# Nanobody mutations against a Myxococcota anti-sigma factor

The target is an anti-sigma factor from Myxococcota.

Target sequence: MKTIRHSLLAAALFALVGCGGSSYHLLGRGQAAGTDAQLQVASVAGDNRRVDLDVQHLPPPNRLGAGFETYHVWIAPAGGTPVLAGRLHYDADDRRGRLTTITPHDNFRIMVTPEPRGSSYPTGQVVLEHYVGG

Starting nanobody, numbered sequentially along the chain: EVQLVESGGGLVQPGGSLRLSCAASGSIFIIVLMAWYRQAPGKGRELVAGIGLDGWTLYADSVKGRFTISRDNAKNTLYLQMNSLRPEDTAVYYCAFYFQTKRSGKVQEYWGQGTLVTVSS

All structures and outcomes here are computed predictions, with no experimental measurement behind them.

## The CDR loops

The first design carried K106Y in the binder's CDR3, and predicted binding was reduced. Neither the lysine nor the tyrosine held a lasting contact with the target. The binder shifted in the model, but the contacts offered no explanation for the loss. The starting design remained the running best.

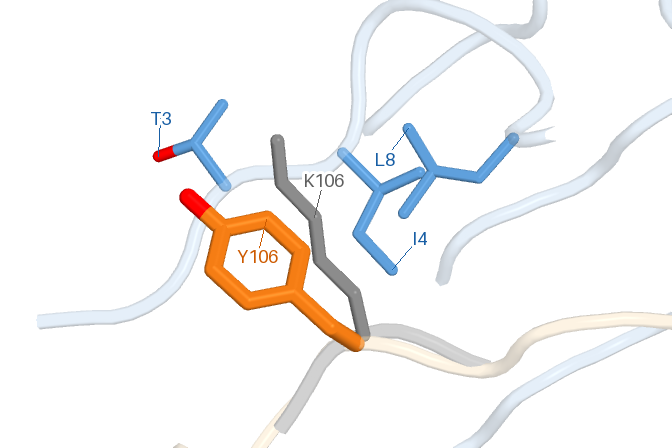
K106Y near target T3, I4 and L8, with the old side chain in gray, the new one in orange and target residues in blue. The close-ups each come from a single predicted structure, whose polar contacts are dashed; the discussion ignores those that don't recur across predictions.

L33F + D54Y + Q100Y, with a mutation in each CDR, greatly reduced predicted binding. Binder L33 had rested against target T100 and I102, binder D54 had formed a salt bridge with target R87, and binder Q100 had grazed target R98. With aromatic rings at all three positions, the binder could no longer be placed reliably. Added bulk and the missing charge were both plausible causes, but this design could not separate them.

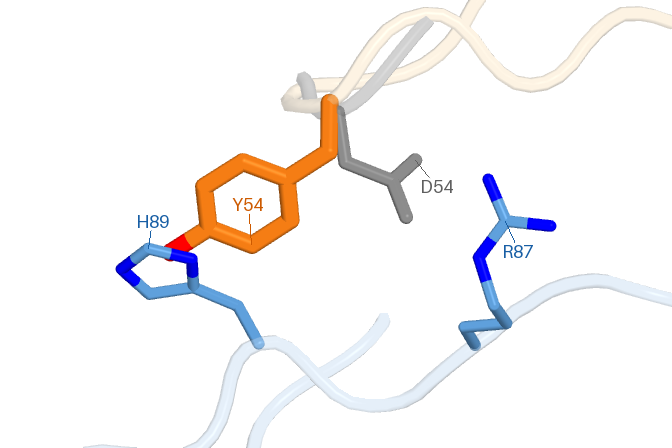
D54Y beside target R87 and H89, with the variant laid onto the earlier pose.

## CDR2 position 58 and its surroundings

Next came L58Q in CDR2, which improved predicted binding. The leucine had simply packed against target I102. Glutamine kept that contact and added hydrogen bonds to target T101 and the backbone of I102, while binder D54 picked up packing with target H89. A strand can leave polar groups exposed beside its hydrophobic side chains, and glutamine, an amide on a flexible stem, seemed able to use both. This design became the running best.

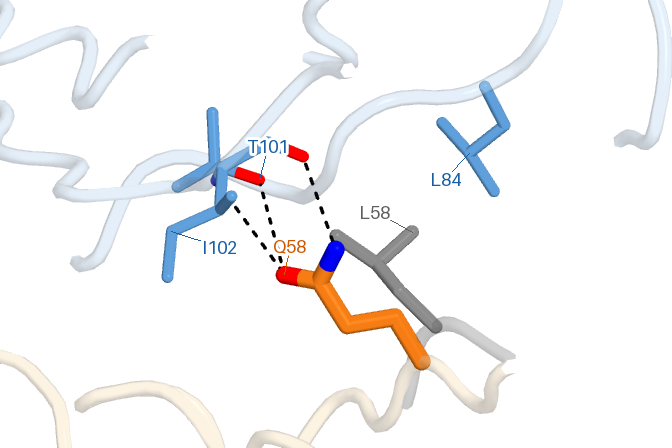
L58Q with target L84, T101 and I102.

With Q58V at the same position, predicted binding was sharply reduced. The glutamine's hydrogen bonds and packing at target T101 and I102 gave way to a complex with no dependable orientation. Lost hydrogen bonds were unlikely to be the whole reason, since the starting leucine had managed without them. Valine is also shorter and branches next to the backbone, so reach and shape probably mattered too.

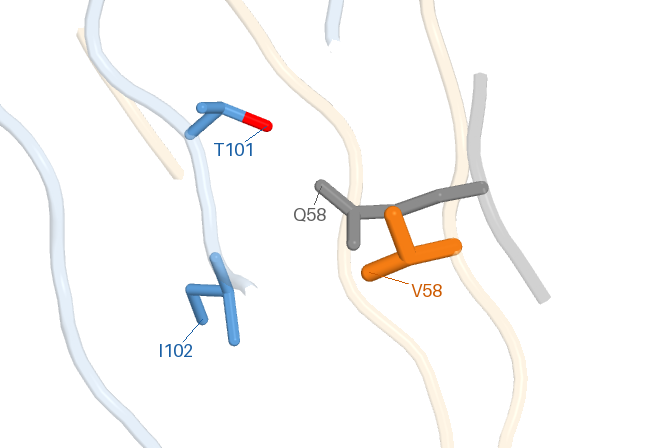
Q58V with target T101 and I102.

G52N + Q58V + Q100W reduced predicted binding by a wide margin. In CDR2, the new N52 only brushed target A85, G86 and L99 through T101, and V58 packed on target I102 without the glutamine's hydrogen bonds. In CDR3, W100 traded a hydrogen bond to target R98 for one to T100 and lay across R98, L99 and T100.

The binder shifted, gaining a salt bridge from its E109 to target R50 but losing the backbone hydrogen bond between its framework R45 and target G46. Q58V had already been costly alone, so the effects of the other two mutations could not be read here.

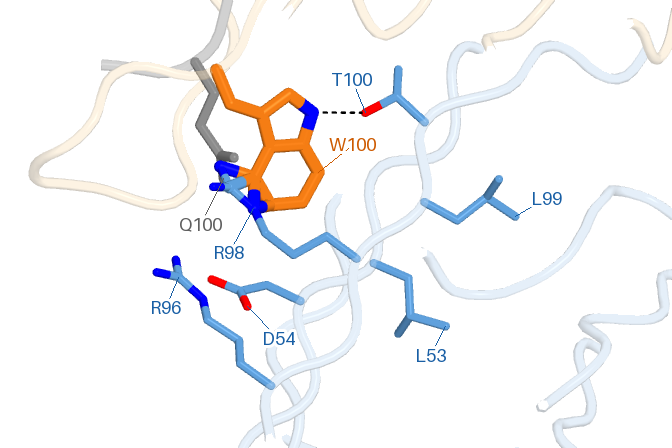
Q100W from the triple mutant, with target R96, R98, L99 and T100 among the residues drawn.

## CDR3 along the target's strands

Q100W was then made alone, and again predicted binding was much reduced. The tryptophan packed against target H89, R98 and L99 and hydrogen-bonded to T100, in place of the glutamine's bond to R98. Locally that looked generous, but the binder moved, its Q58 lost the hydrogen bonds to target T101 and I102, and its D54 came off target H89. The large ring seems to have been accommodated at the expense of CDR2, despite new bonds from that loop to the target backbone.

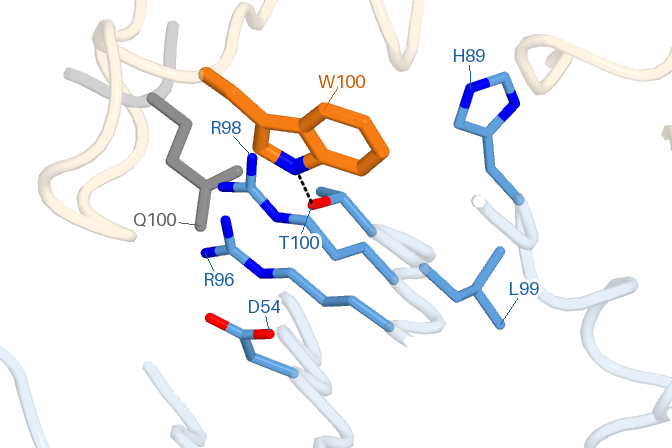
Q100W as a single mutation, with target H89, R98, L99 and T100 among its neighbours.

V107A, further along CDR3, brought a large reduction in predicted binding. The valine had packed against target R50 and D52, whereas alanine hardly reached R50. The pose slid, and binder R45 lost its backbone bond to target G46. Even charged residues offer hydrocarbon stems to pack against, and the valine may have braced the loop on that surface.

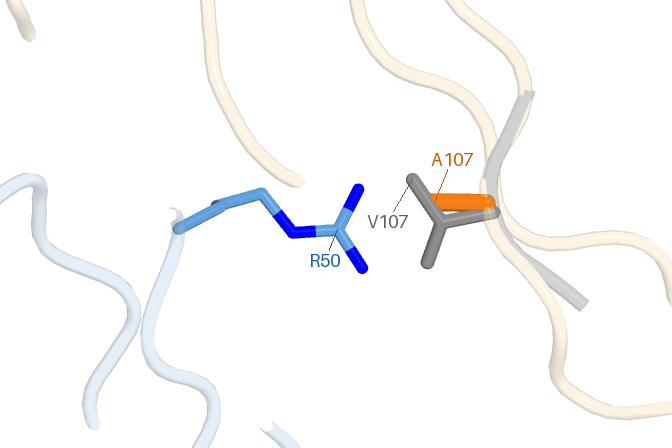
V107A beside target R50, with the old binder laid onto the new pose.

When K106Y was repeated on the running best, which now carried Q58, predicted binding was essentially unchanged. The lysine had no stable partner, and the tyrosine merely skimmed target Q40. In neither background did a ring here provide useful packing, and K106 was retained.

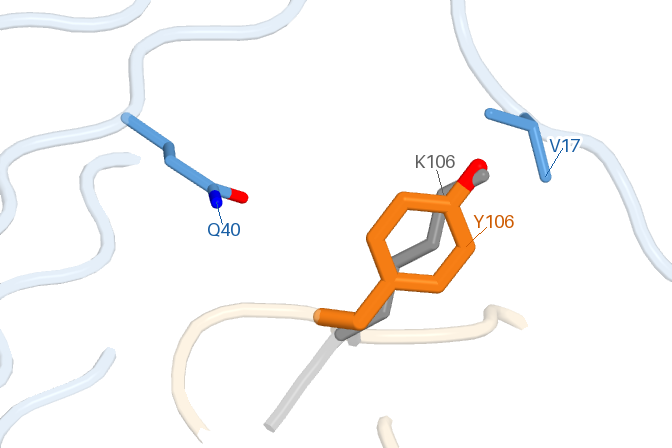
K106Y near target V17 and Q40, with the old binder laid onto the new pose.

## CDR2 and the target stretch from L84 to H89

D54Y on its own strongly reduced predicted binding. The binder's aspartate had paired with target R87 and packed on H89. Tyrosine kept H89 and reached target R98 and L99, but could not replace the salt bridge. Extra framework and CDR3 contacts at target A45 and V44 did not compensate. The arginine appeared to favor a compact, negatively charged partner, which could also account for the loss in the earlier design containing D54Y.

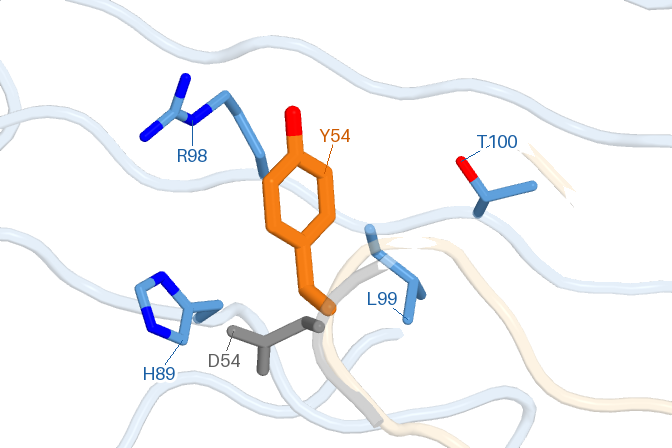
D54Y with target H89, R98, L99 and T100, the old binder laid onto the new pose.

At the neighbouring binder position, G55Q left predicted binding about where it was. Glycine had been in marginal contact with target R87, and glutamine found no regular partner, although binder I30 gained packing on target R98. The position seemed to tolerate a side chain without making use of it, and the mutation was not kept.

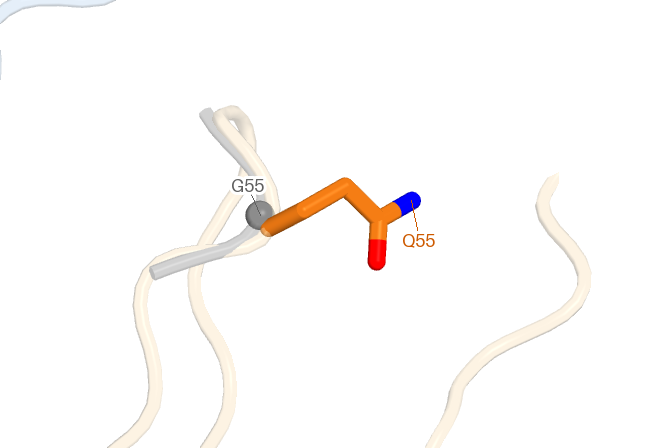
G55Q, with the old binder laid onto the new pose and no target residue close enough to draw.

The combination G52N + W56I + G105P improved predicted binding, and the binder adopted a different pose. Where G52 had made no persistent contact, asparagine hydrogen-bonded to the backbone of target A85 and both bonded to and packed on T101. The smaller I56 sat against target L84 and A85, whereas tryptophan had covered A85 and G86. In CDR3, P105 lightly touched target D54 and R96, where glycine had held nothing.

The asparagine may have bridged two target strands while the proline stiffened the loop, but no single mutation could be credited. All three entered the running best.

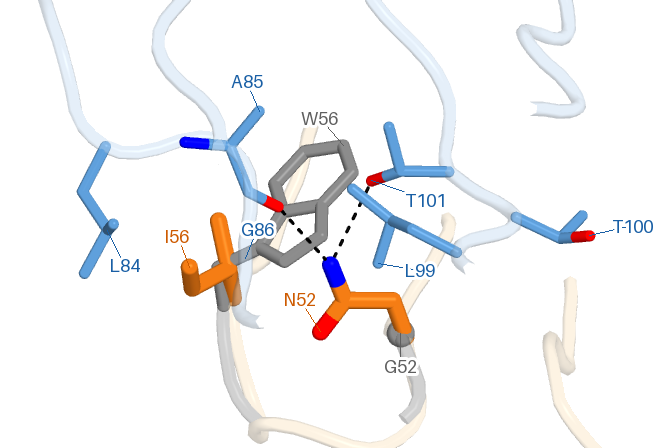
W56I and G52N with target L84 to G86 and L99 to T101, the old binder laid onto the new pose.

Predicted binding was heavily reduced by V32T + I56V + Y98W. Each replacement kept its old partners: binder T32 on target T100, V56 on target L84 and A85, now with G86 as well, and W98 on target R50. The pose shifted, however, and binder D54, Q58 and Q100 lost their packing on target G86, P104 and R98 respectively, while framework contacts formed at target A45. These conservative changes may together have tilted the binder, though which mattered most was unresolved.

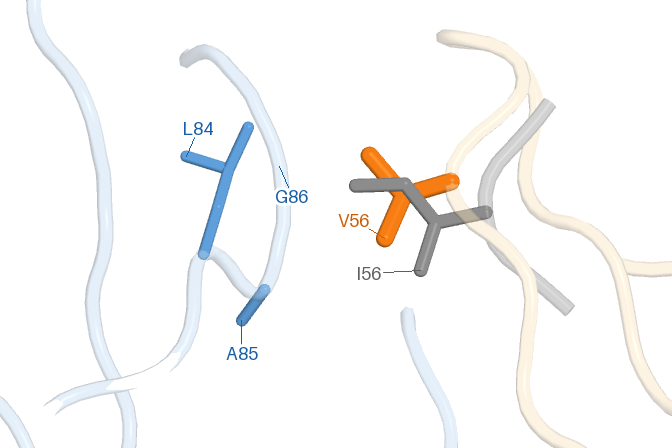
I56V with target L84, A85 and G86.

N52T made no appreciable difference to predicted binding. Threonine gave up the asparagine's hydrogen bonds to target A85 and T101 and packed against L99 and T101 instead. Binder I56 gained contact with target G86, while binder Q58 lost target P104. The asparagine's bonds therefore looked dispensable when a similarly small side chain supplied packing. The running best kept N52.

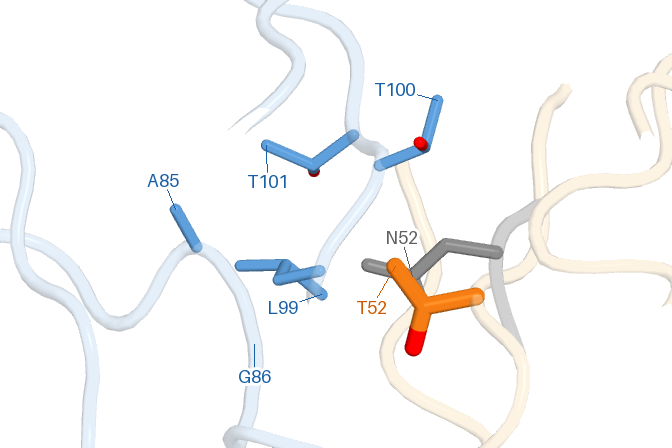
N52T with target A85, G86, L99, T100 and T101.

## The surface around target T100, R98 and H89

V32A in CDR1 improved predicted binding. Valine had packed on target T100, and alanine only just reached it, but CDR3 took up the contact: binder Q100 hydrogen-bonded to target T100, binder V107 packed against it, and binder P105 settled on target D54. A salt bridge between binder K102 and target D91 was lost. Trimming the CDR1 side chain probably made room for CDR3 to seat more closely, and A32 joined the running best.

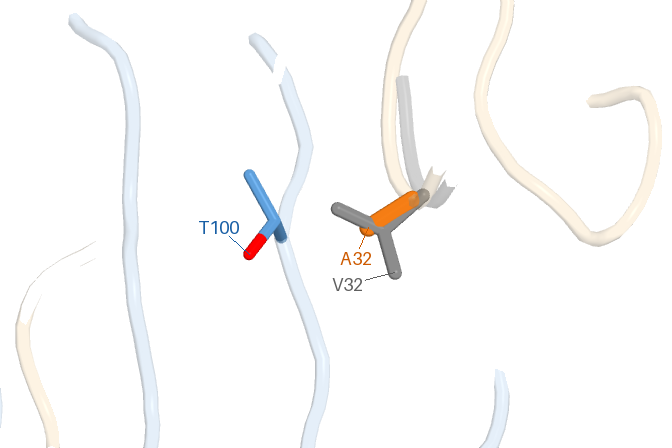
V32A beside target T100.

With T101R in the binder's CDR3, predicted binding held steady. The threonine had bonded to target R98 through its backbone, and arginine kept that bond and added another backbone bond to target R96. Binder Y37 lost its packing on target V44. Because this position worked through its main chain, the side chain seemed to matter little, and the threonine stayed.

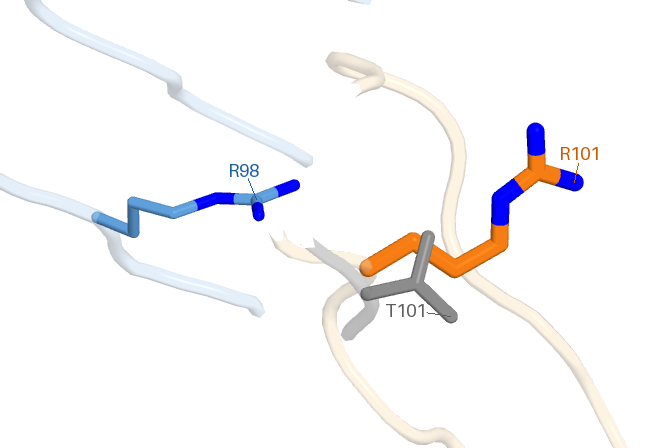
T101R beside target R98.

L53D in CDR2 reduced predicted binding substantially. The leucine had packed against target H89, whereas aspartate made no sustained contact. Binder V107 also came off target T100, and the return of the salt bridge from binder K102 to target D91 did not offset this. The histidine ring apparently suited a nonpolar neighbour better than a short carboxylate, which is costly to remove from water.

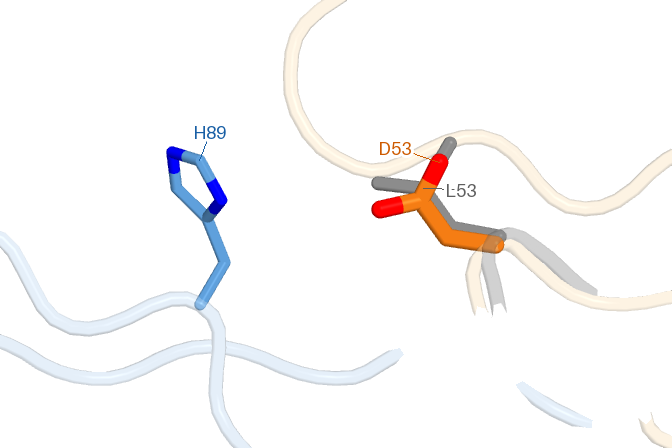
L53D beside target H89.

## The interface as a whole

The best design overall carried V32A + G52N + W56I + L58Q + G105P. Its predicted binding was greatly improved over the start, and its interface was modelled with confidence.

Final sequence: EVQLVESGGGLVQPGGSLRLSCAASGSIFIIALMAWYRQAPGKGRELVAGINLDGITQYADSVKGRFTISRDNAKNTLYLQMNSLRPEDTAVYYCAFYFQTKRSPKVQEYWGQGTLVTVSS

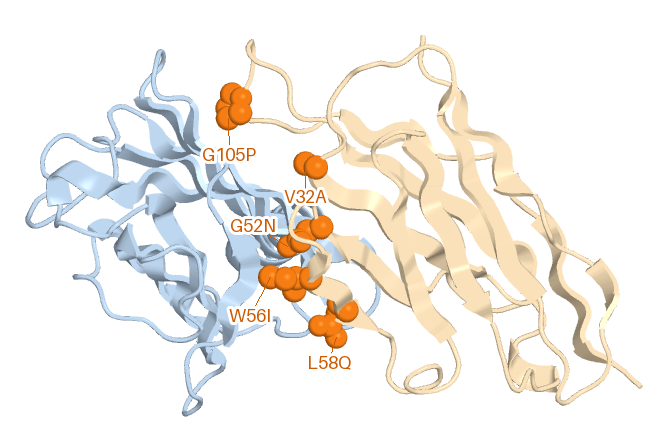
The final complex, with the target in pale blue, the binder in pale orange and side chains that differ from the start as orange spheres.

The predictions favor a binder that spreads across the target's strands, with CDR2 supplying complementary side chains. Binder position 54 wants an acidic partner for target R87, and position 53 a hydrophobic one for target H89. Glutamine was the best residue tried at 58, although in the final pose it packed on target I102 and P104 without its earlier hydrogen bonds. Asparagine or threonine fits at 52 beside target T101, and isoleucine at 56 covers target L84 and A85, though its benefit was never isolated.

In CDR3, the models favor glutamine at 100 against target R98 and T100, and valine at 107 against target D52 and T100, with a small residue at CDR1 position 32 leaving them room. The backbone of binder T101, K102 and S104 bonds to target R96 and R98. Binder L33, Y98 and E109 surround target R50, and framework Y37 and L47 extend the interface to target V44, N48 and I102.

The predictions argue against large aromatics at binder positions 54 and 100, valine at 58, aspartate at 53 and alanine at 107. They show little to gain from the side chains tried at 55, 101 and 106. Throughout, a new local contact counted for less than how the rest of the binder sat afterwards.